Student: The target is a STAS/SEC14 domain-containing protein from Alphaproteobacteria.

Target sequence: MPIHFTIDHKARYVEAKFDGHLVLKDIEDFCDAVVGQNGLSYRKLIDGRTAYGTYNDADVMALGARLSAYETYGPRGALALVPAPEFSLELVDRLMNLGKGGRPAKGFLSIDAARKWLAEQPEA

Starting minibinder: SREAREEIVRLVERMLRAFGVDIEDDDLFRELVDLVRTGDERRSRRLVLFVMLAAMVAYDDRRRRR

Predicted complex (target, then binder):
Amino acid sequence: MPIHFTIDHKARYVEAKFDGHLVLKDIEDFCDAVVGQNGLSYRKLIDGRTAYGTYNDADVMALGARLSAYETYGPRGALALVPAPEFSLELVDRLMNLGKGGRPAKGFLSIDAARKWLAEQPEA
Amino acid sequence: SREAREEIVRLVERMLRAFGVDIEDDDLFRELVDLVRTGDERRSRRLVLFVMLAAMVAYDDRRRRR
């Protein structure tokens, strides 16, 4: 299982580790599990430092449709992403800013920095 | 190979367009293309996943709001 995650309902917090080879279904299953457990509005940390994936054009279209459907469920909580270390923080921040105004989202070089930033974010 | 890298470049373009990026006016696409063309296949697989995750995280398609 390339995605291991916990949902803390008291803290309203999701922490996930993406590890190894991911395909679209892995990401879809993770998103559905979070939504199904009422975690869409929770703060989320994704540790992606050791993840990689294979995707095609159909996968990109399917993910876009799923993300559009999630927007109808309610507000999304802040999300921090920790990427593979070979990518610069500048590039990470530019990618994280693709969707203005949808939710606070930011990239970090370390888990500790990501957790600190998430603690500072308002609840959705 | 060079052909495999160009397939990844086209995939990155489609991913950015699908998530609403204006690739003609944004340096982001050019920087990602440079990373794919100068890297090996392993780095490209990590980049493709990262671009997809970042877009998923930050997605907000303003064109769908009225």
């Amino acid at each position: 299982m390339p995605i291991h995650f916990t949902i803390d309902h008291k803290a309203r917090y999701v922490e996930a580790k993406f590890d190894g080879h991911l395909v679209l279904k892995d990401i879809e299953d993770f998103c559905d599990a979070v939504v199904g457990q009422n975690g869409l509005s929770y703060r989320k940390l994704i540790d992606g430092r050791t993840a990689y994936g294979t995707y095609n054009d159909a996968d990109v279209m399917a993910l876009g449709a799923r993300l559009s459907a999630y927007e109808t469920y309610g507000p999304r909580g802040a999300l921090a992403l920790v990427p593979a270390p070979e990518f610069s923080l500048e590039l990470v921040d530019r990618l994280m800013n693709l969707g203005k105004g949808g939710r606070p989202a930011k990239g970090f070089l370390s888990i500790d920095a990501a957790r600190k930033w998430l603690a500072e974010q308002p609840e959705a | 190979s060079r052909e495999a890298r160009e397939e990844i470049v086209r995939l990155v373009e489609r991913m950015l367009r699908a998530f609403g990026v204006d690739i003609e006016d944004d340096d982001l696409f050019r920087e990602l293309v440079d990373l794919v063309r100068t890297g090996d296949e392993r780095r490209s697989r990590r980049l493709v996943l990262f671009v997809m995750l970042a877009a998923m995280v930050a997605y907000d398609d303003r064109r769908r709001r009225r």

Tutor: Every structure and binding verdict here comes from computation rather than from experimental measurement.

Student: What does p.Asp60Val do in the binder's tail?

Tutor: It is predicted to be harmless, with no clear gain. Asp60 only grazes the target's Glu71, Gly99 and Gly101. Valine rests against target Leu67 and Arg76, and its backbone hydrogen-bonds to Arg76, but binder Val57 loses target Met96. The changes may offset each other, and the starting design remains the incumbent.

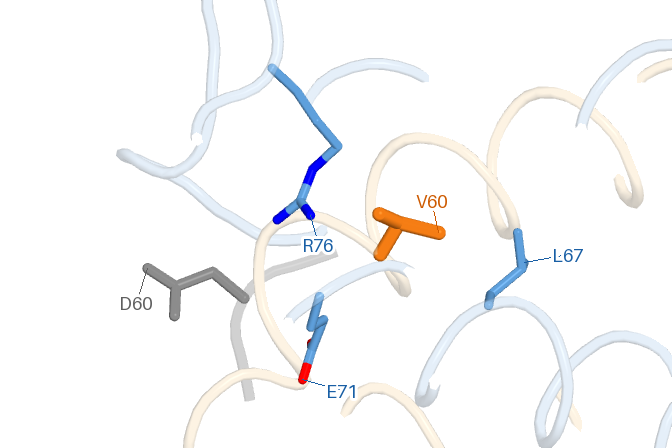
The replacement p.Asp60Val near target Leu67, Glu71 and Arg76, with the old binder laid onto the new pose, the old side chain gray, the new one orange and target residues blue. Dashes in these pictures mark polar contacts in a single prediction; the text follows the consensus of the predictions, so the two can differ.

Student: And p.Val57Ala, in the third helix?

Tutor: That design is predicted to bind more tightly and becomes the incumbent. Valine touches target Leu79 and Met96, with a backbone hydrogen bond to Arg103. Alanine keeps only Leu79, while binder Leu28 gains target Leu98. Contacts alone hardly explain the gain, though a smaller side chain may let the helix settle more comfortably.

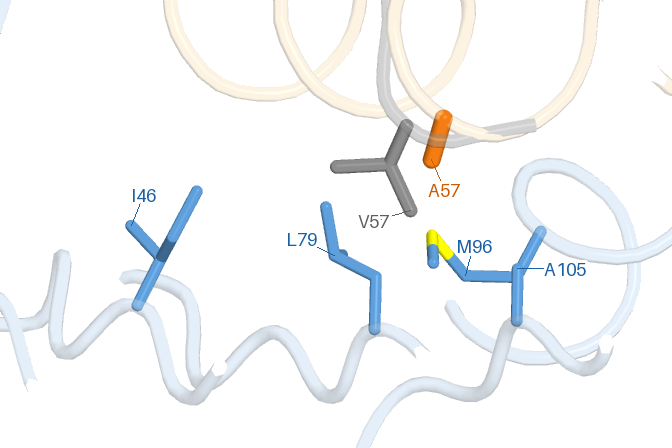
The replacement p.Val57Ala beside target Ile46, Leu79, Met96 and Ala105.

Student: How about p.Glu31Tyr, p.Leu49Ile and p.Asp61Glu together?

Tutor: Predicted binding stays about level, so none is kept. In the second helix, Tyr31 trades a salt bridge with target Arg94 for packing on Leu91. In the third, Ile49 holds target Ala51 and Tyr52 but lets go of Tyr55. The tail's Glu61 adds a backbone hydrogen bond to target Glu71. Gains and losses plausibly cancel.

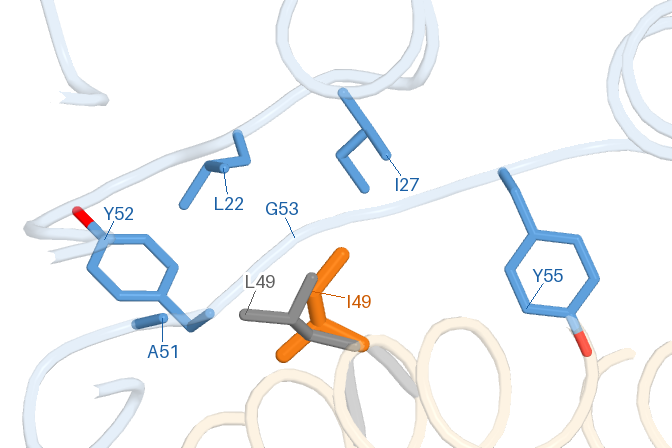
The replacement p.Leu49Ile among target Ala51, Tyr52, Gly53 and Tyr55.

Student: Does p.Arg63Lys in the tail matter?

Tutor: It is predicted to make little difference, and the incumbent stands. Arg63 has no lasting partner, whereas lysine hydrogen-bonds to the backbone of target Lys100. Elsewhere, binder Asp27 loses a salt bridge with target Arg94. A bond from a flexible tail probably earns little, since water competes for it.

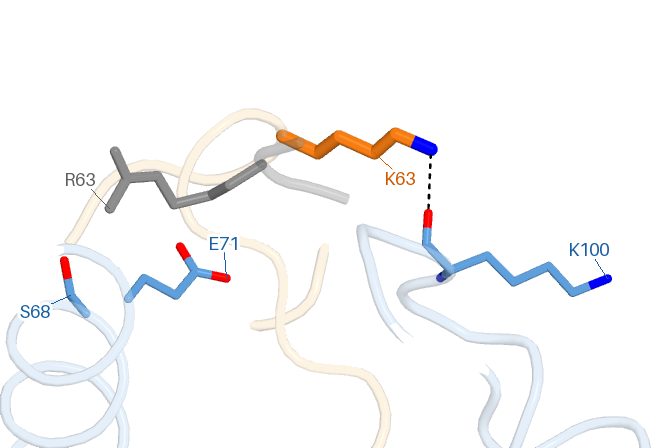
The replacement p.Arg63Lys near target Ser68, Glu71 and Lys100.

Student: What happens with p.Met15Ile, in the first helix?

Tutor: The replacement is predicted to be helpful and is carried forward. Both side chains lie against target Val60, and the bridge from binder Asp27 to target Arg94 drops out, so no new contact explains it. Perhaps a shorter, branched side chain covers that hydrophobic spot with less flexibility to give up.

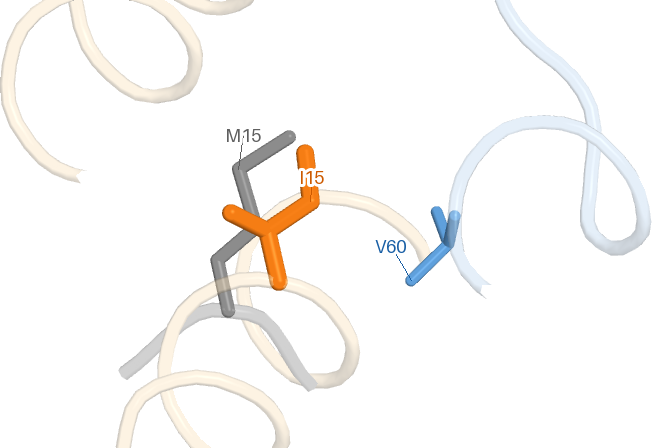
The replacement p.Met15Ile against target Val60.

Student: What about p.Leu49Arg, p.Phe50Leu and p.Met52Lys, all in the third helix?

Tutor: This variant is predicted to bind far more weakly and is dropped. In the incumbent, Leu49 meets target Ala51, Tyr52 and Tyr55, Phe50 meets Leu81, Pro83, Phe87, Val92 and Leu95, and Met52 meets Tyr55. The variant has no reliable placement, so its contacts are unknown. Burying positive charges on this largely nonpolar surface is a likely cost, but the round cannot separate the three replacements.

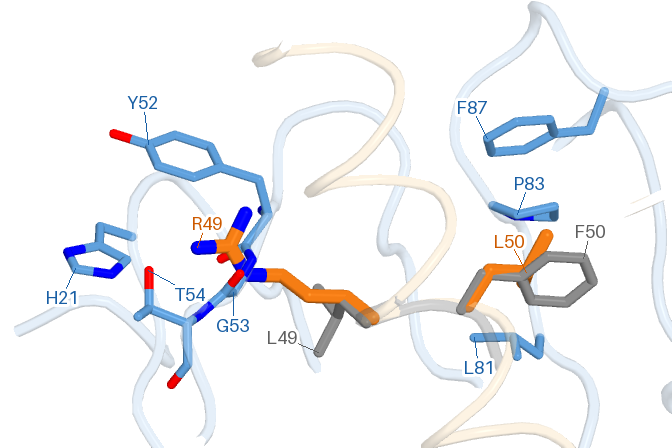
The replacements p.Leu49Arg and p.Phe50Leu, laid onto the earlier design's pose, near target Tyr52, Gly53, Leu81, Pro83 and Phe87.

Student: How does p.Leu16Phe fare in the first helix?

Tutor: Weaker binding is predicted, so leucine stays. Either residue touches target Leu98, but with phenylalanine, binder Leu11 loses target Val60 and binder Asp26 loses its salt bridge to target Arg94. The larger ring may shift the binder without finding any new partner.

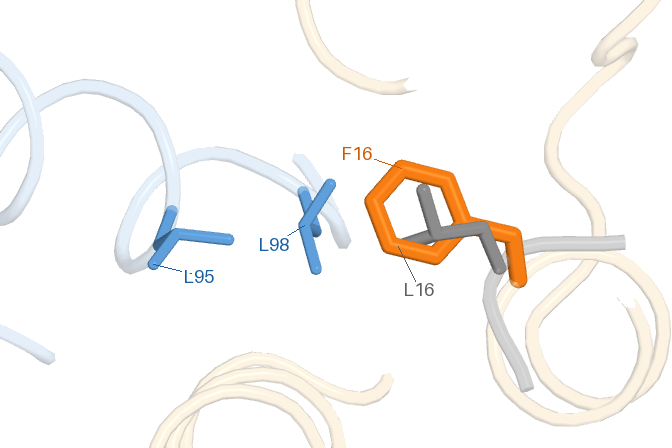
The replacement p.Leu16Phe beside target Leu95 and Leu98.

Student: And p.Leu32Tyr, in the second helix?

Tutor: It is predicted to be harmful and is set aside. Leu32 nestles against target Leu91 and Leu95, while tyrosine makes no consistent contact, and binder Arg43 loses target Glu86. A long, rigid ring with a polar tip seems a poor match for this leucine patch.

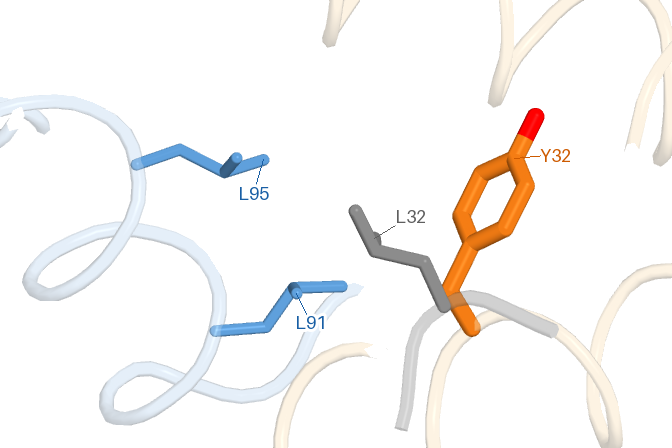
The replacement p.Leu32Tyr near target Leu91 and Leu95.

Student: What comes of p.Phe50Met?

Tutor: Binding is predicted to be about the same, and phenylalanine stays. Methionine keeps target Phe87, Val92 and Leu95 but gives up Leu81 and Pro83. Meanwhile binder Leu49 reaches target Leu22, and binder Ala54 and Ala58 reach target Met96. This pocket apparently accepts a hydrophobic side chain without a ring.

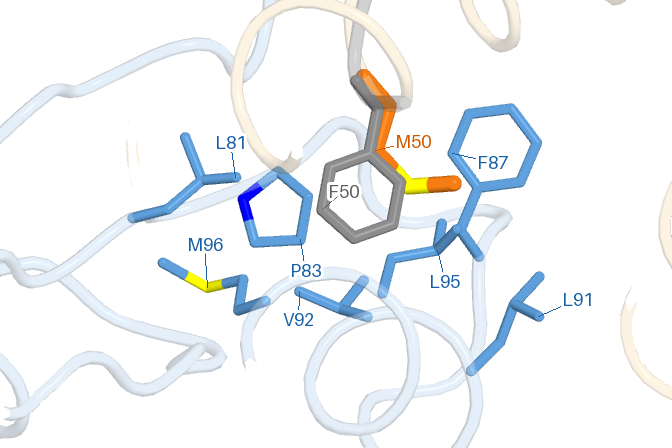
The replacement p.Phe50Met among target Leu81, Pro83, Phe87, Val92 and Leu95.

Student: Suppose p.Glu7Gln and p.Leu11Thr in the first helix come with p.Leu49Phe?

Tutor: The combination is predicted to bind more tightly, and all three enter the incumbent. Gln7 brushes target Tyr55, Asn56 and Asp57, where glutamate had no stable contact. Thr11 gives up leucine's contacts with target Asn56 and Val60, but stays on Tyr55 and hydrogen-bonds to its backbone. Phe49 exchanges target Tyr55 for Phe18 and Leu22, keeping Ala51 and Tyr52. Deeper packing, the new bond or less negative charge near Asp57 could each contribute.

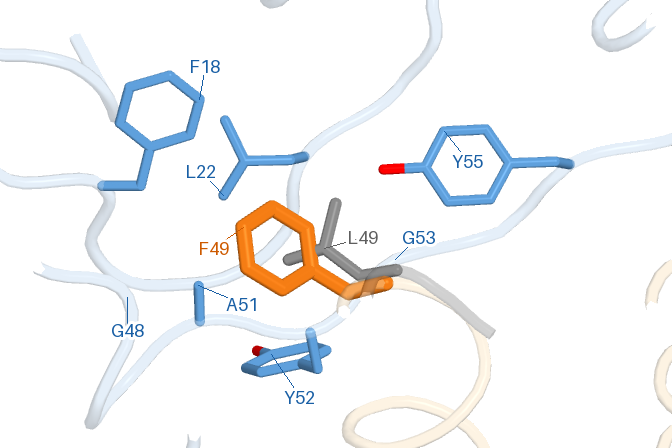
The replacement p.Leu49Phe among target Phe18, Leu22, Ala51, Tyr52 and Tyr55.

Student: What about p.Ala18Val in the first helix with p.Ala55Leu in the third?

Tutor: Together they are predicted to be helpful, and both are kept. Ala18 has no regular partner, and valine just reaches target Val60 and Met61. Ala55 skims target Leu67, whereas leucine packs against Leu63. Binder Met56 also moves from target Leu67 to Cys31. Fuller coverage of a hydrophobic helix face may be the benefit, though neither replacement is tested alone.

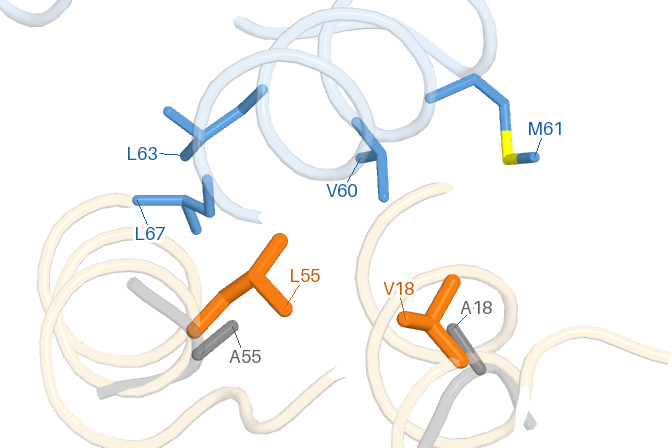
The replacements p.Ala55Leu and p.Ala18Val along target Val60, Met61, Leu63 and Leu67.

Student: And p.Met52Asp, in the third helix?

Tutor: Much weaker binding is predicted, so methionine remains. It spans target Tyr55, Asp59, Val60 and Leu63. Aspartate keeps only Tyr55, adding a hydrogen bond to it, while binder Thr11 loses its hold on that tyrosine. One bond probably cannot repay the lost packing and a negative charge placed near target Asp59. The earlier lysine variant also fits a dislike of charge here.

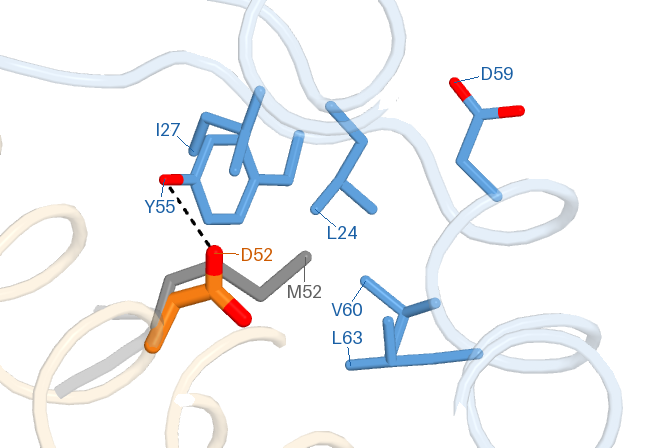
The replacement p.Met52Asp near target Tyr55, Asp59, Val60 and Leu63.

Student: How does p.Phe19Ala in the first helix do alongside p.Phe50Leu?

Tutor: The pair is predicted to be harmless, but no better, and is not adopted. Ala19 keeps target Leu98 and loses Gly99. Leu50 keeps target Leu95 and gains Phe87, leaving Leu81, Pro83, Val92 and Met96. Neither ring seems essential, which suggests that the charges, more than Leu50, hurt the earlier triple replacement.

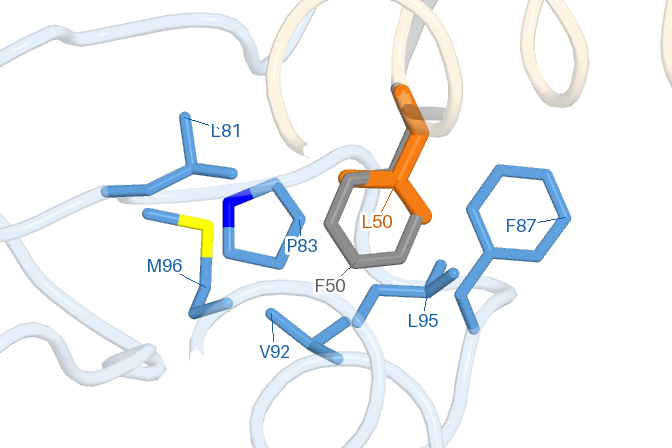
The replacement p.Phe50Leu among target Leu81, Pro83, Phe87, Val92, Leu95 and Met96.

Student: What if p.Phe50Leu comes with p.Ile15Val and p.Phe49Thr?

Tutor: That set is predicted to bind more tightly and becomes the incumbent. Val15 stays on target Val60, and Leu50 sits against Phe87, Val92 and Leu95. Thr49 gives up target Phe18, keeps Ala51 and Tyr52, packs on Tyr55, and hydrogen-bonds to both Tyr55 and the Gly53 backbone. Binder Met56 now reaches target Phe18 and Ile27. Threonine's hydroxyl may suit this loop while its small size lets the helix sit closer, but the credit belongs to the set.

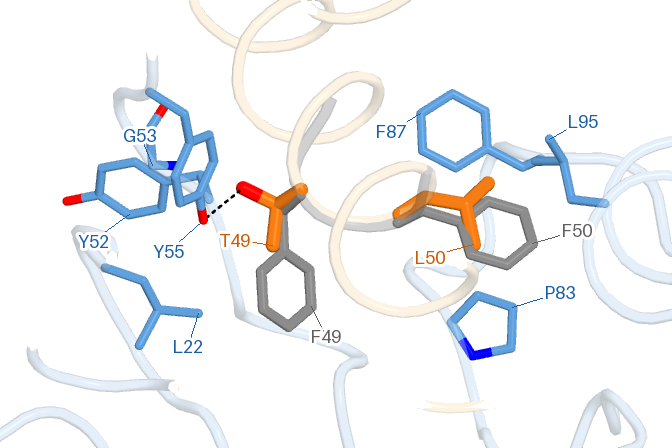
The replacements p.Phe49Thr and p.Phe50Leu near target Tyr52, Gly53, Tyr55, Phe87 and Leu95.

Student: And p.Thr49Val, p.Ala57Asn and p.Asp61Ala?

Tutor: They are predicted to be harmful as a group, so the incumbent holds. Valine resembles threonine in shape but lacks the hydroxyl, and both hydrogen bonds vanish, along with packing on target Tyr55. By now Ala57 touches target Leu79 and Met96 and bonds through its backbone to Arg103; asparagine keeps the packing but bonds to the Met96 backbone instead. Ala61 loses aspartate's bonds to target Ser68 and Glu71. Lost polar contacts or crowding at binder position 57 could be responsible.

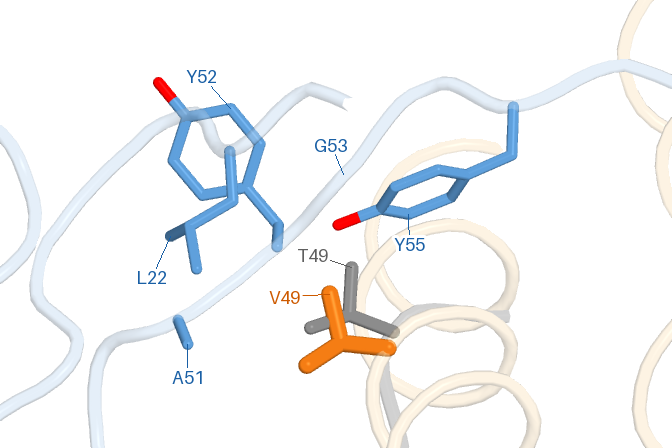
The replacement p.Thr49Val beside target Ala51, Tyr52, Gly53 and Tyr55.

Student: What about p.Glu31Ser with p.Arg43Lys and p.Val48Tyr in the third helix?

Tutor: This design is predicted to bind far more weakly and is not kept. Ser31 loses the salt bridge with target Arg94, and Lys43 retains target Phe87 but not Glu86. Tyr48 touches target Tyr55 as valine does, yet binder Thr11 no longer packs there. The ring may crowd that site. Since the earlier Tyr31 variant tolerates losing the bridge, that loss alone is a doubtful explanation.

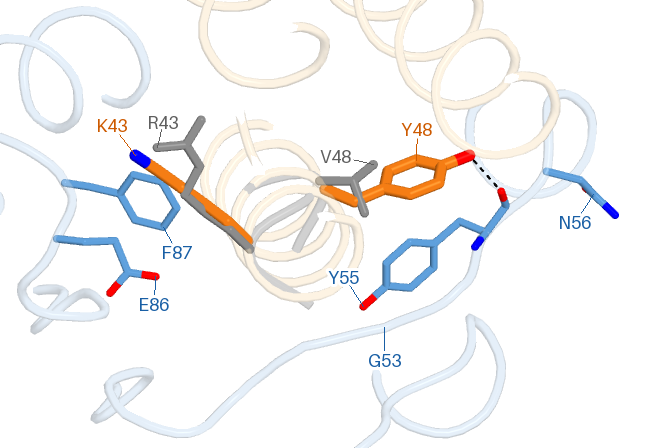
The replacements p.Val48Tyr and p.Arg43Lys near target Tyr55, Asn56, Glu86 and Phe87.

Student: Which design comes out best overall?

Tutor: The incumbent from round fourteen, which has a confidently modelled interface and is predicted to bind far more tightly than the start. It carries p.Glu7Gln, p.Leu11Thr, p.Met15Val, p.Ala18Val, p.Leu49Thr, p.Phe50Leu, p.Ala55Leu and p.Val57Ala.

Final sequence: SREAREQIVRTVERVLRVFGVDIEDDDLFRELVDLVRTGDERRSRRLVTLVMLALMAAYDDRRRRR

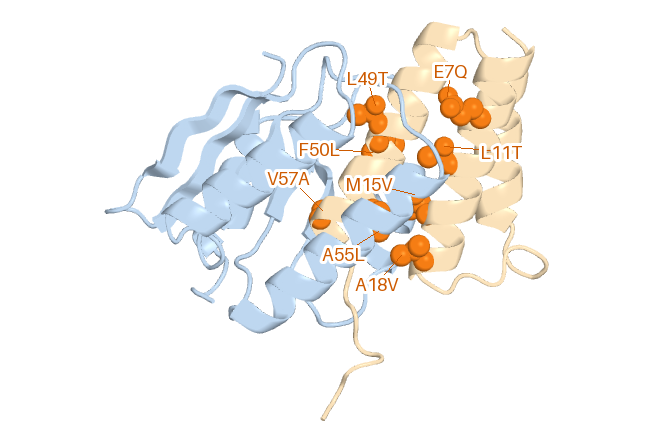
The whole final complex, with the target pale blue, the binder pale orange and the side chains that differ from the start as orange spheres.

Student: So what does this target want from a binder?

Tutor: The predictions favor a largely hydrophobic third helix with closely fitted side chains. That means methionine at binder position 52 against target Tyr55 and Val60, leucine at 55 against Leu63, Met56 reaching Phe18 and Ile27, and a small alanine at 57 by Leu79 and Met96. Position 50 accepts phenylalanine, methionine or leucine near target Phe87 and Leu95.

They also favor compact branched residues at binder position 15, on target Val60, and leucine at 16 and 32. Threonines at 11 and 49 hydrogen-bond to the target loop around Gly53 and Tyr55, though both arrive with other replacements. At the rim, the best design keeps salt bridges from binder Glu31 to target Arg94 and from binder Arg46 to target Glu86.

The clearest things to avoid are aspartate at binder position 52 and aromatic rings at 16 and 32. Positive charges at 49 and 52 and tyrosine at 48 are suspect, but appear only in combinations. Extra contacts from the tail bring little predicted gain.